A nanobody against MoaD, substitution by substitution

We start with a nanobody set against molybdenum cofactor biosynthesis protein MoaD from Desulfurella. All the structures and outcomes here are computed, and none is measured.

Target: MIIRFYSTLREKVGKSVEINKDQVDIKSLIELLGIKDYIVDNNNLVIGTMILVNGKNILHINGLGTIVKNNDSVDFFPPAAGG

Starting design: QVQLVESGGGLVQAGGSLRLSCAASGRTSGFDSYAWFRQAPGKEREFVAAVNKDGDTAYADSVKGRFTISRDNAKNTVFLQMNSLKPEDTAVYYCAADHENRLSIPLAGFDYWGQGTQVTVSS

The two are predicted to dock like this:
Amino acid sequence: MIIRFYSTLREKVGKSVEINKDQVDIKSLIELLGIKDYIVDNNNLVIGTMILVNGKNILHINGLGTIVKNNDSVDFFPPAAGG
Amino acid sequence: QVQLVESGGGLVQAGGSLRLSCAASGRTSGFDSYAWFRQAPGKEREFVAAVNKDGDTAYADSVKGRFTISRDNAKNTVFLQMNSLKPEDTAVYYCAADHENRLSIPLAGFDYWGQGTQVTVSS
């Protein structure tokens, strides 16, 4: 699966990584990648965080329970800086 | 006291290959997660590859298809096979390790670091 990071996440993890795993849900993927502290607060996504699986917002699929498969792409957009 | 010791760096022509090794030494039974990072002069240290205890792997896009991370749990050693090397791969390569069975990509996810080994790729 191909994982892309945007904005301030790029400083922490770079532009993208490839993960060789058959499947994982988004909650587990966030924990696996070690990025939980940047985009999750008290078991909820920080307001303004957007996560896409194959271009579709996870809120329109199954939220943090959305399943990602090996050939999928995931885009992480952290909250935009104010202003 | 636990130390991570990298080896296998050196000078290589573009298109060539190197295999880096990182062994945990001291009083340790090994780590659950290993990674390689690299730092070119004047640049930030960047993620290269990671492997966890379950064999899950992650690769930076810039090395995908050219580099392979692997581990030998019996020897507490992690390897980085680097093929099709480019001058842009020139950097000090650092081994990193963590006690948790995670596939951490941020630098902050690793508590143990080696001293680094220089890889220089000439055109």

Numbering runs sequentially along each chain, not by an antibody scheme. The binder's CDR2 follows a target strand into the next loop: Tyr59 and Thr57 pair backbones with target Glu18 and Asn20, and Asp56 forms a salt bridge with target Lys21. Framework Phe47 and Lys64 rest on target Val17 and Glu18. In CDR3, Leu103, Ile105 and Pro106 cover a largely hydrophobic patch around target Val13, Leu32, Leu33 and Tyr38. Every substitution is in the binder, and each variant is compared with the working design, the best so far.

Variant 1. With Arg102→Gln and Pro106→Tyr, predicted binding is weaker. Arg102 only grazes the target, whereas Pro106 sits against target Val13, Gly34 and Tyr38. The variant has no reliable pose; losing proline's compact, rigid ring is one possible cause.

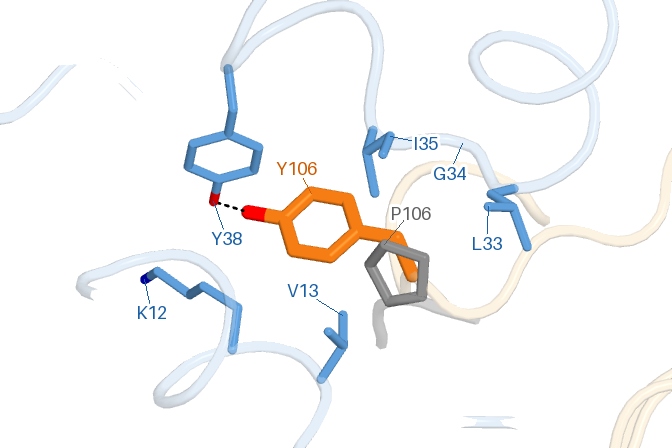
Pro106→Tyr near target Val13, Gly34 and Tyr38, with the old side chain gray, the new one orange and the target blue. Only one of the repeated predictions is pictured each time, with dashes for its possible hydrogen bonds; only those that persist from model to model count as bonds in the text.

Variant 2. With Ala108→Glu and Gly109→Arg, predicted affinity increases. Neither original residue holds a steady contact. Now Glu108 hydrogen-bonds to target Tyr38, while Arg109 reaches the backbone of target Gly34 and forms a salt bridge with Asp37. Longer, charged side chains seem to suit this polar rim, and the variant becomes the working design.

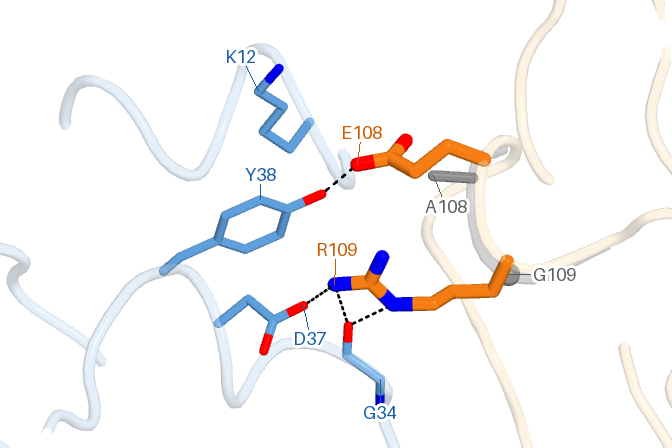
Gly109→Arg and Ala108→Glu beside target Gly34, Asp37 and Tyr38.

Variant 3. Combining Tyr59→Thr, Leu103→Ala and Ser104→Phe gives a weaker modelled interaction. Positions 59 and 103 keep their backbone bonds, and Phe104 gains packing on target Val13, Val17 and Leu33. But Ile105 loses its backbone bond to target Leu33, and Pro106 leaves target Tyr38, suggesting that the new ring displaces its neighbours.

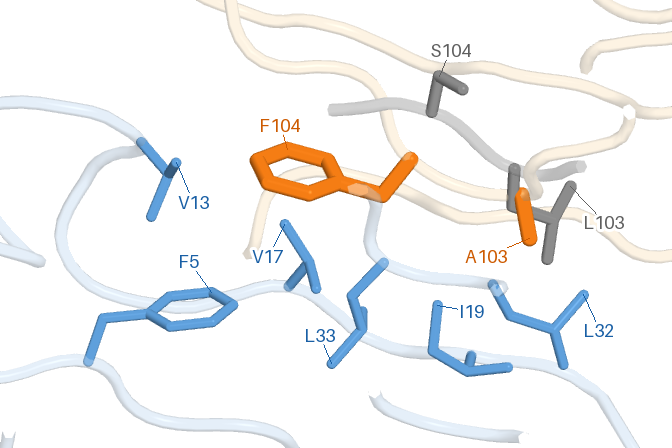
Ser104→Phe and Leu103→Ala near target Val13, Val17, Leu32 and Leu33.

Variant 4. Asn52→Met with Arg102→Tyr is expected to be a much weaker binder. Both original residues merely brush target Leu32, and the variant cannot be placed confidently. Such light contacts do not explain so large a drop.

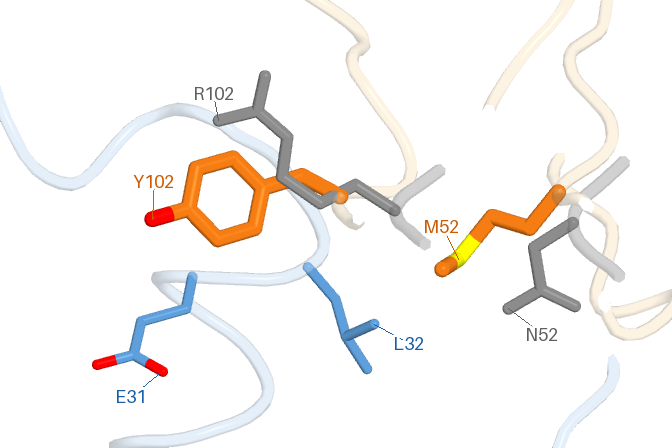
Arg102→Tyr and Asn52→Met beside target Glu31 and Leu32.

Variant 5. Asn52→Asp, Glu108→Ala and Arg109→Gly together score far below the working design, with no dependable pose. The side chains that reach target Tyr38 and Asp37 are gone. Yet the starting design docks without them, so the new charge at 52, near hydrophobic target Leu32, may also hurt.

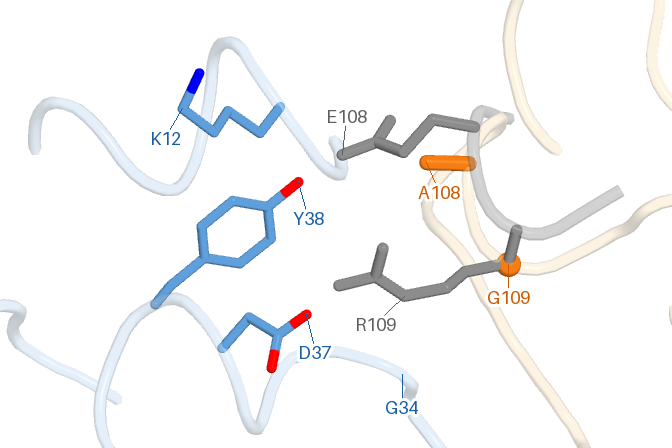
Arg109→Gly and Glu108→Ala near target Gly34, Asp37 and Tyr38.

Variant 6. With Leu103→Phe and Ser104→Arg, predicted affinity decreases. Phe103 adds target Ile19 to its Leu32 contact, while Arg104, like the serine, hardly engages. Meanwhile Ile105 loses its packing and backbone bond with target Leu33, and Pro106 loses target Tyr38. The added bulk may shift the loop.

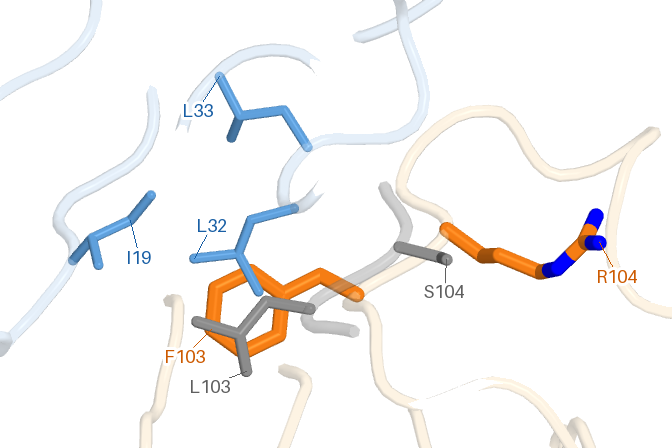
Leu103→Phe and Ser104→Arg near target Ile19, Leu32 and Leu33.

Variant 7. Tyr59→Gln, Leu103→Trp and Ser104→Asp yield weaker predicted binding. Gln59 adds a hydrogen bond to target Glu18, Trp103 extends beyond target Leu32 to Ile19 and Leu33, and position 104 stays marginal. These gains leave the result unexplained, though aspartate beside a hydrophobic patch could be costly.

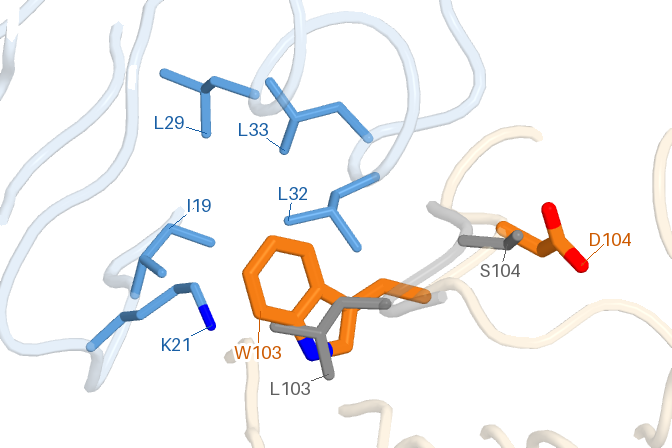
Leu103→Trp and Ser104→Asp near target Ile19, Leu32 and Leu33.

Variant 8. With Asp56→Leu, Tyr59→Phe and Ile105→Asn, the modelled interaction gets much weaker, and no clear pose emerges. Leucine cannot keep the salt bridge to target Lys21, and polar asparagine is a poor match for target Val13, Val17 and Leu33. Either could contribute.

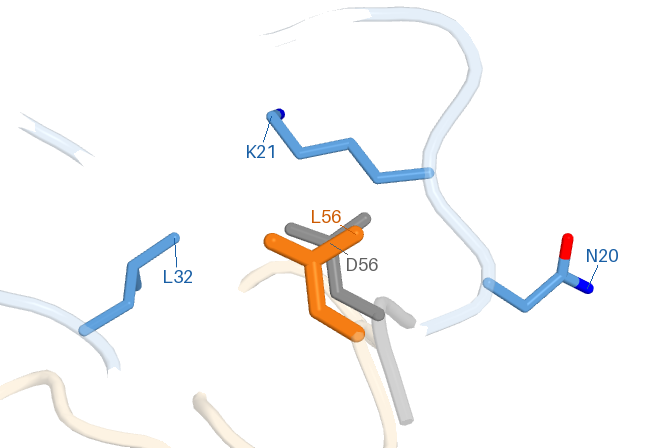
Asp56→Leu near target Asn20, Lys21 and Leu32.

Variant 9. Asp56→His alone is expected to be a weaker binder. Histidine still lies against target Lys21, but a hydrogen bond replaces the salt bridge. Although Pro106 picks up target Ile35, the drop suggests that the negative charge at 56 matters.

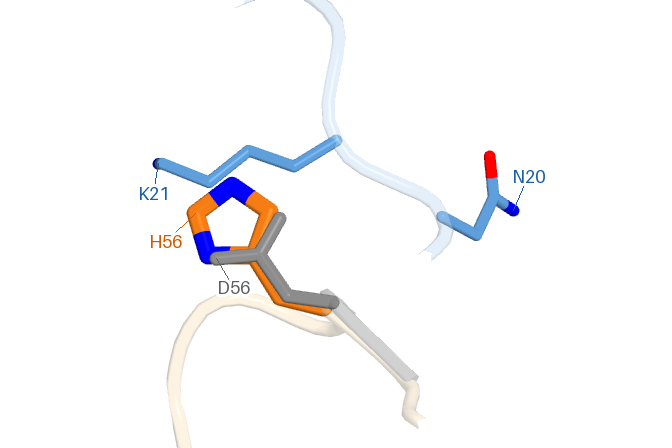
Asp56→His beside target Asn20 and Lys21.

Variant 10. Ile105→Leu alone is expected to be a stronger binder. Leucine keeps the packing on target Val13, Val17 and Leu33, and the backbone bond to Leu33, while also reaching target Phe5. Branching farther from the backbone probably lets it fill the hydrophobic hollow better. We carry it forward.

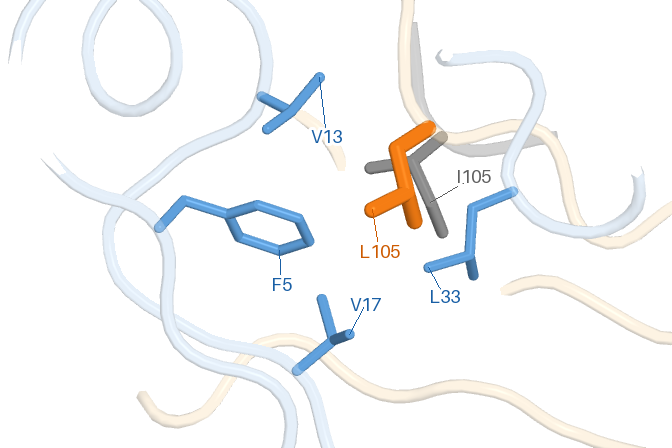
Ile105→Leu among target Phe5, Val13, Val17 and Leu33.

Variant 11. With Leu103→Phe and Glu108→Phe, predicted affinity decreases sharply. Phe103 again adds target Ile19, and Arg102 settles on target Leu32. But position 108 trades its hydrogen bond to target Tyr38 for packing, and framework Asp61 loses a backbone bond to target Ser16. The extra packing apparently cannot repay those losses.

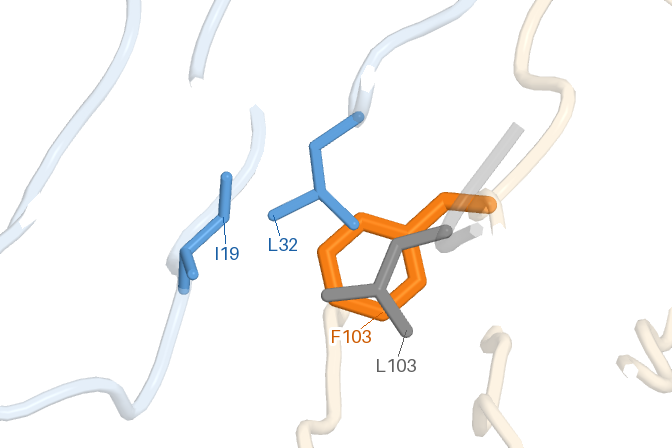
Leu103→Phe beside target Ile19 and Leu32.

Variant 12. Asp32→Asn, Ala58→Val and Asp98→Glu score above the working design and are kept. Where alanine scarcely reaches the strand, Val58 packs on target Val17 and Ile19. Lys64 also gains a salt bridge to target Glu18, and Arg102 packs on target Leu32. Binder positions 32 and 98 make no steady contact, so valine is the likeliest contributor, though it is not tested alone.

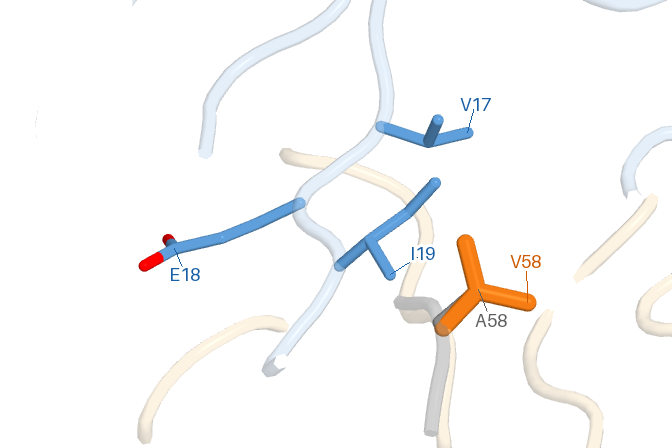
Ala58→Val beside target Val17, Glu18 and Ile19.

Variant 13. For Thr57→Val, Ser104→Asn and Leu105→Phe, predicted binding is far weaker, and the pose is uncertain. The side chains at 57 and 104 have little contact to lose by now, but Leu105 sits among target Phe5, Val13, Val17 and Leu33. A rigid ring may not fit there.

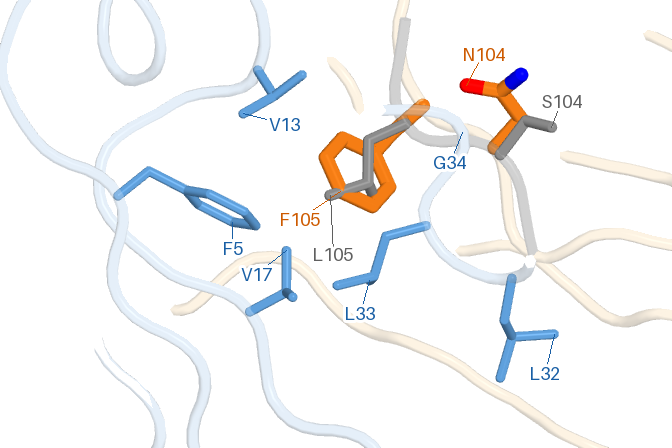
Leu105→Phe and Ser104→Asn near target Phe5, Val13, Val17 and Leu33.

Variant 14. Asp56→Gly, Tyr59→Val and Ser104→Tyr make the modelled interaction much weaker, leaving no trustworthy pose. Glycine gives up the salt bridge to target Lys21, and tyrosine may crowd CDR3. Whether position 59 still pairs with target Glu18 is unknown.

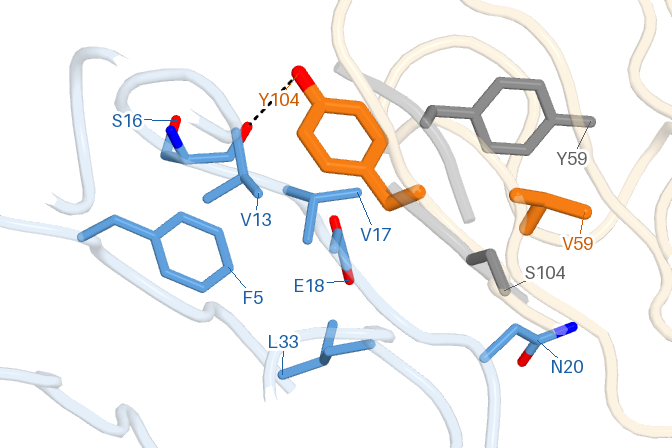
Ser104→Tyr and Tyr59→Val near target Val13, Val17, Glu18 and Leu33.

Variant 15. Tyr59→Asp with Pro106→Arg scores below the working design. Asp59 keeps the backbone pairing, and Arg106 adds polar bonds to target Gly34, Asp37 and Tyr38. However, three existing contacts disappear: Phe47 with target Val17, Leu105 with the target Leu33 backbone, and Glu108 with target Tyr38. Proline may help hold the loop in register.

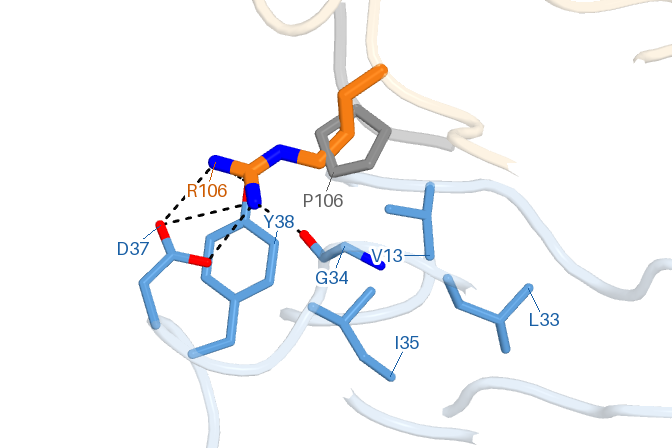
Pro106→Arg near target Val13, Gly34, Asp37 and Tyr38.

Variant 16. With Val58→Tyr, Leu103→Val and Arg109→Tyr, predicted affinity decreases greatly, and the binder finds no convincing placement. Tyrosine cannot replace arginine's salt bridge to target Asp37, and at 58 it may be too large against target Val17 and Ile19. Valine also shortens the side chain resting on target Leu32.

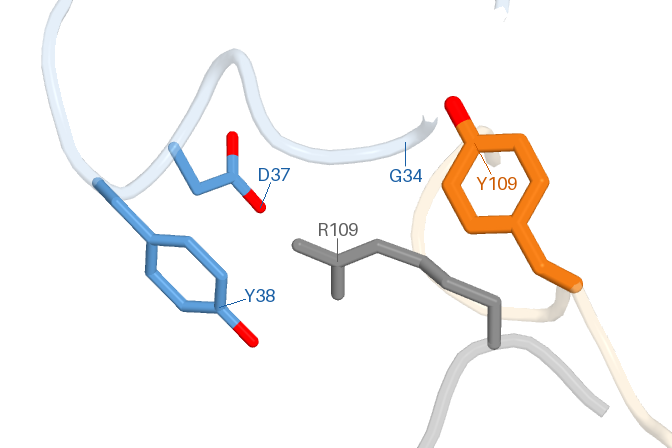
Arg109→Tyr near target Gly34, Asp37 and Tyr38, with the variant laid onto the earlier design's pose.

Variant 17. With Thr28→Gly, His99→Tyr and Phe110→Tyr, the modelled interaction gets stronger, and all three are kept. None holds a steady target contact before or after, so the contacts offer no explanation. An effect on loop shape is possible.

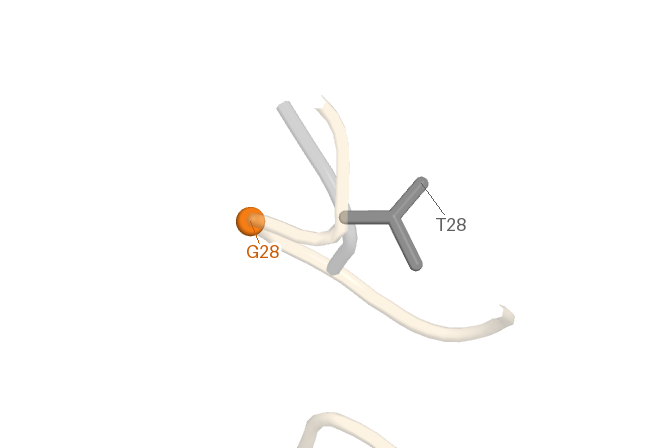
Thr28→Gly, with no target residue close enough to draw.

That last variant is the best overall, combining the substitutions of variants 2, 10, 12 and 17. Its predicted binding is far stronger than that of the starting design, and its interface is modelled with confidence.

Final design: QVQLVESGGGLVQAGGSLRLSCAASGRGSGFNSYAWFRQAPGKEREFVAAVNKDGDTVYADSVKGRFTISRDNAKNTVFLQMNSLKPEDTAVYYCAAEYENRLSLPLERYDYWGQGTQVTVSS

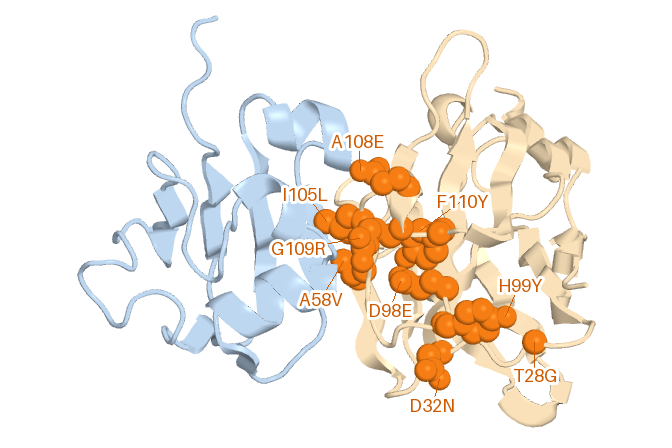
The whole final complex, with the target pale blue, the binder pale orange and side chains that differ from the start as orange spheres.

So what does this target want? Along its strand and the adjoining loop, the predictions favor backbone pairing from binder positions 57, 59 and 61, a modest hydrophobic residue such as Val58 against target Val17 and Ile19, and complementary charges: Asp56 for target Lys21 and Lys64 for target Glu18. On the hydrophobic patch they favor Leu103 against target Leu32, Leu105 reaching target Phe5, and compact Pro106 against target Tyr38. At the rim they favor Glu108 for target Tyr38 and Arg109 for target Asp37.

They disfavor removing the charge at 56, replacing the proline, and adding bulk at 103 or 104, although most of that evidence comes from combined substitutions. In these models, a new contact tends not to pay when it costs the backbone bonds already holding the binder in place.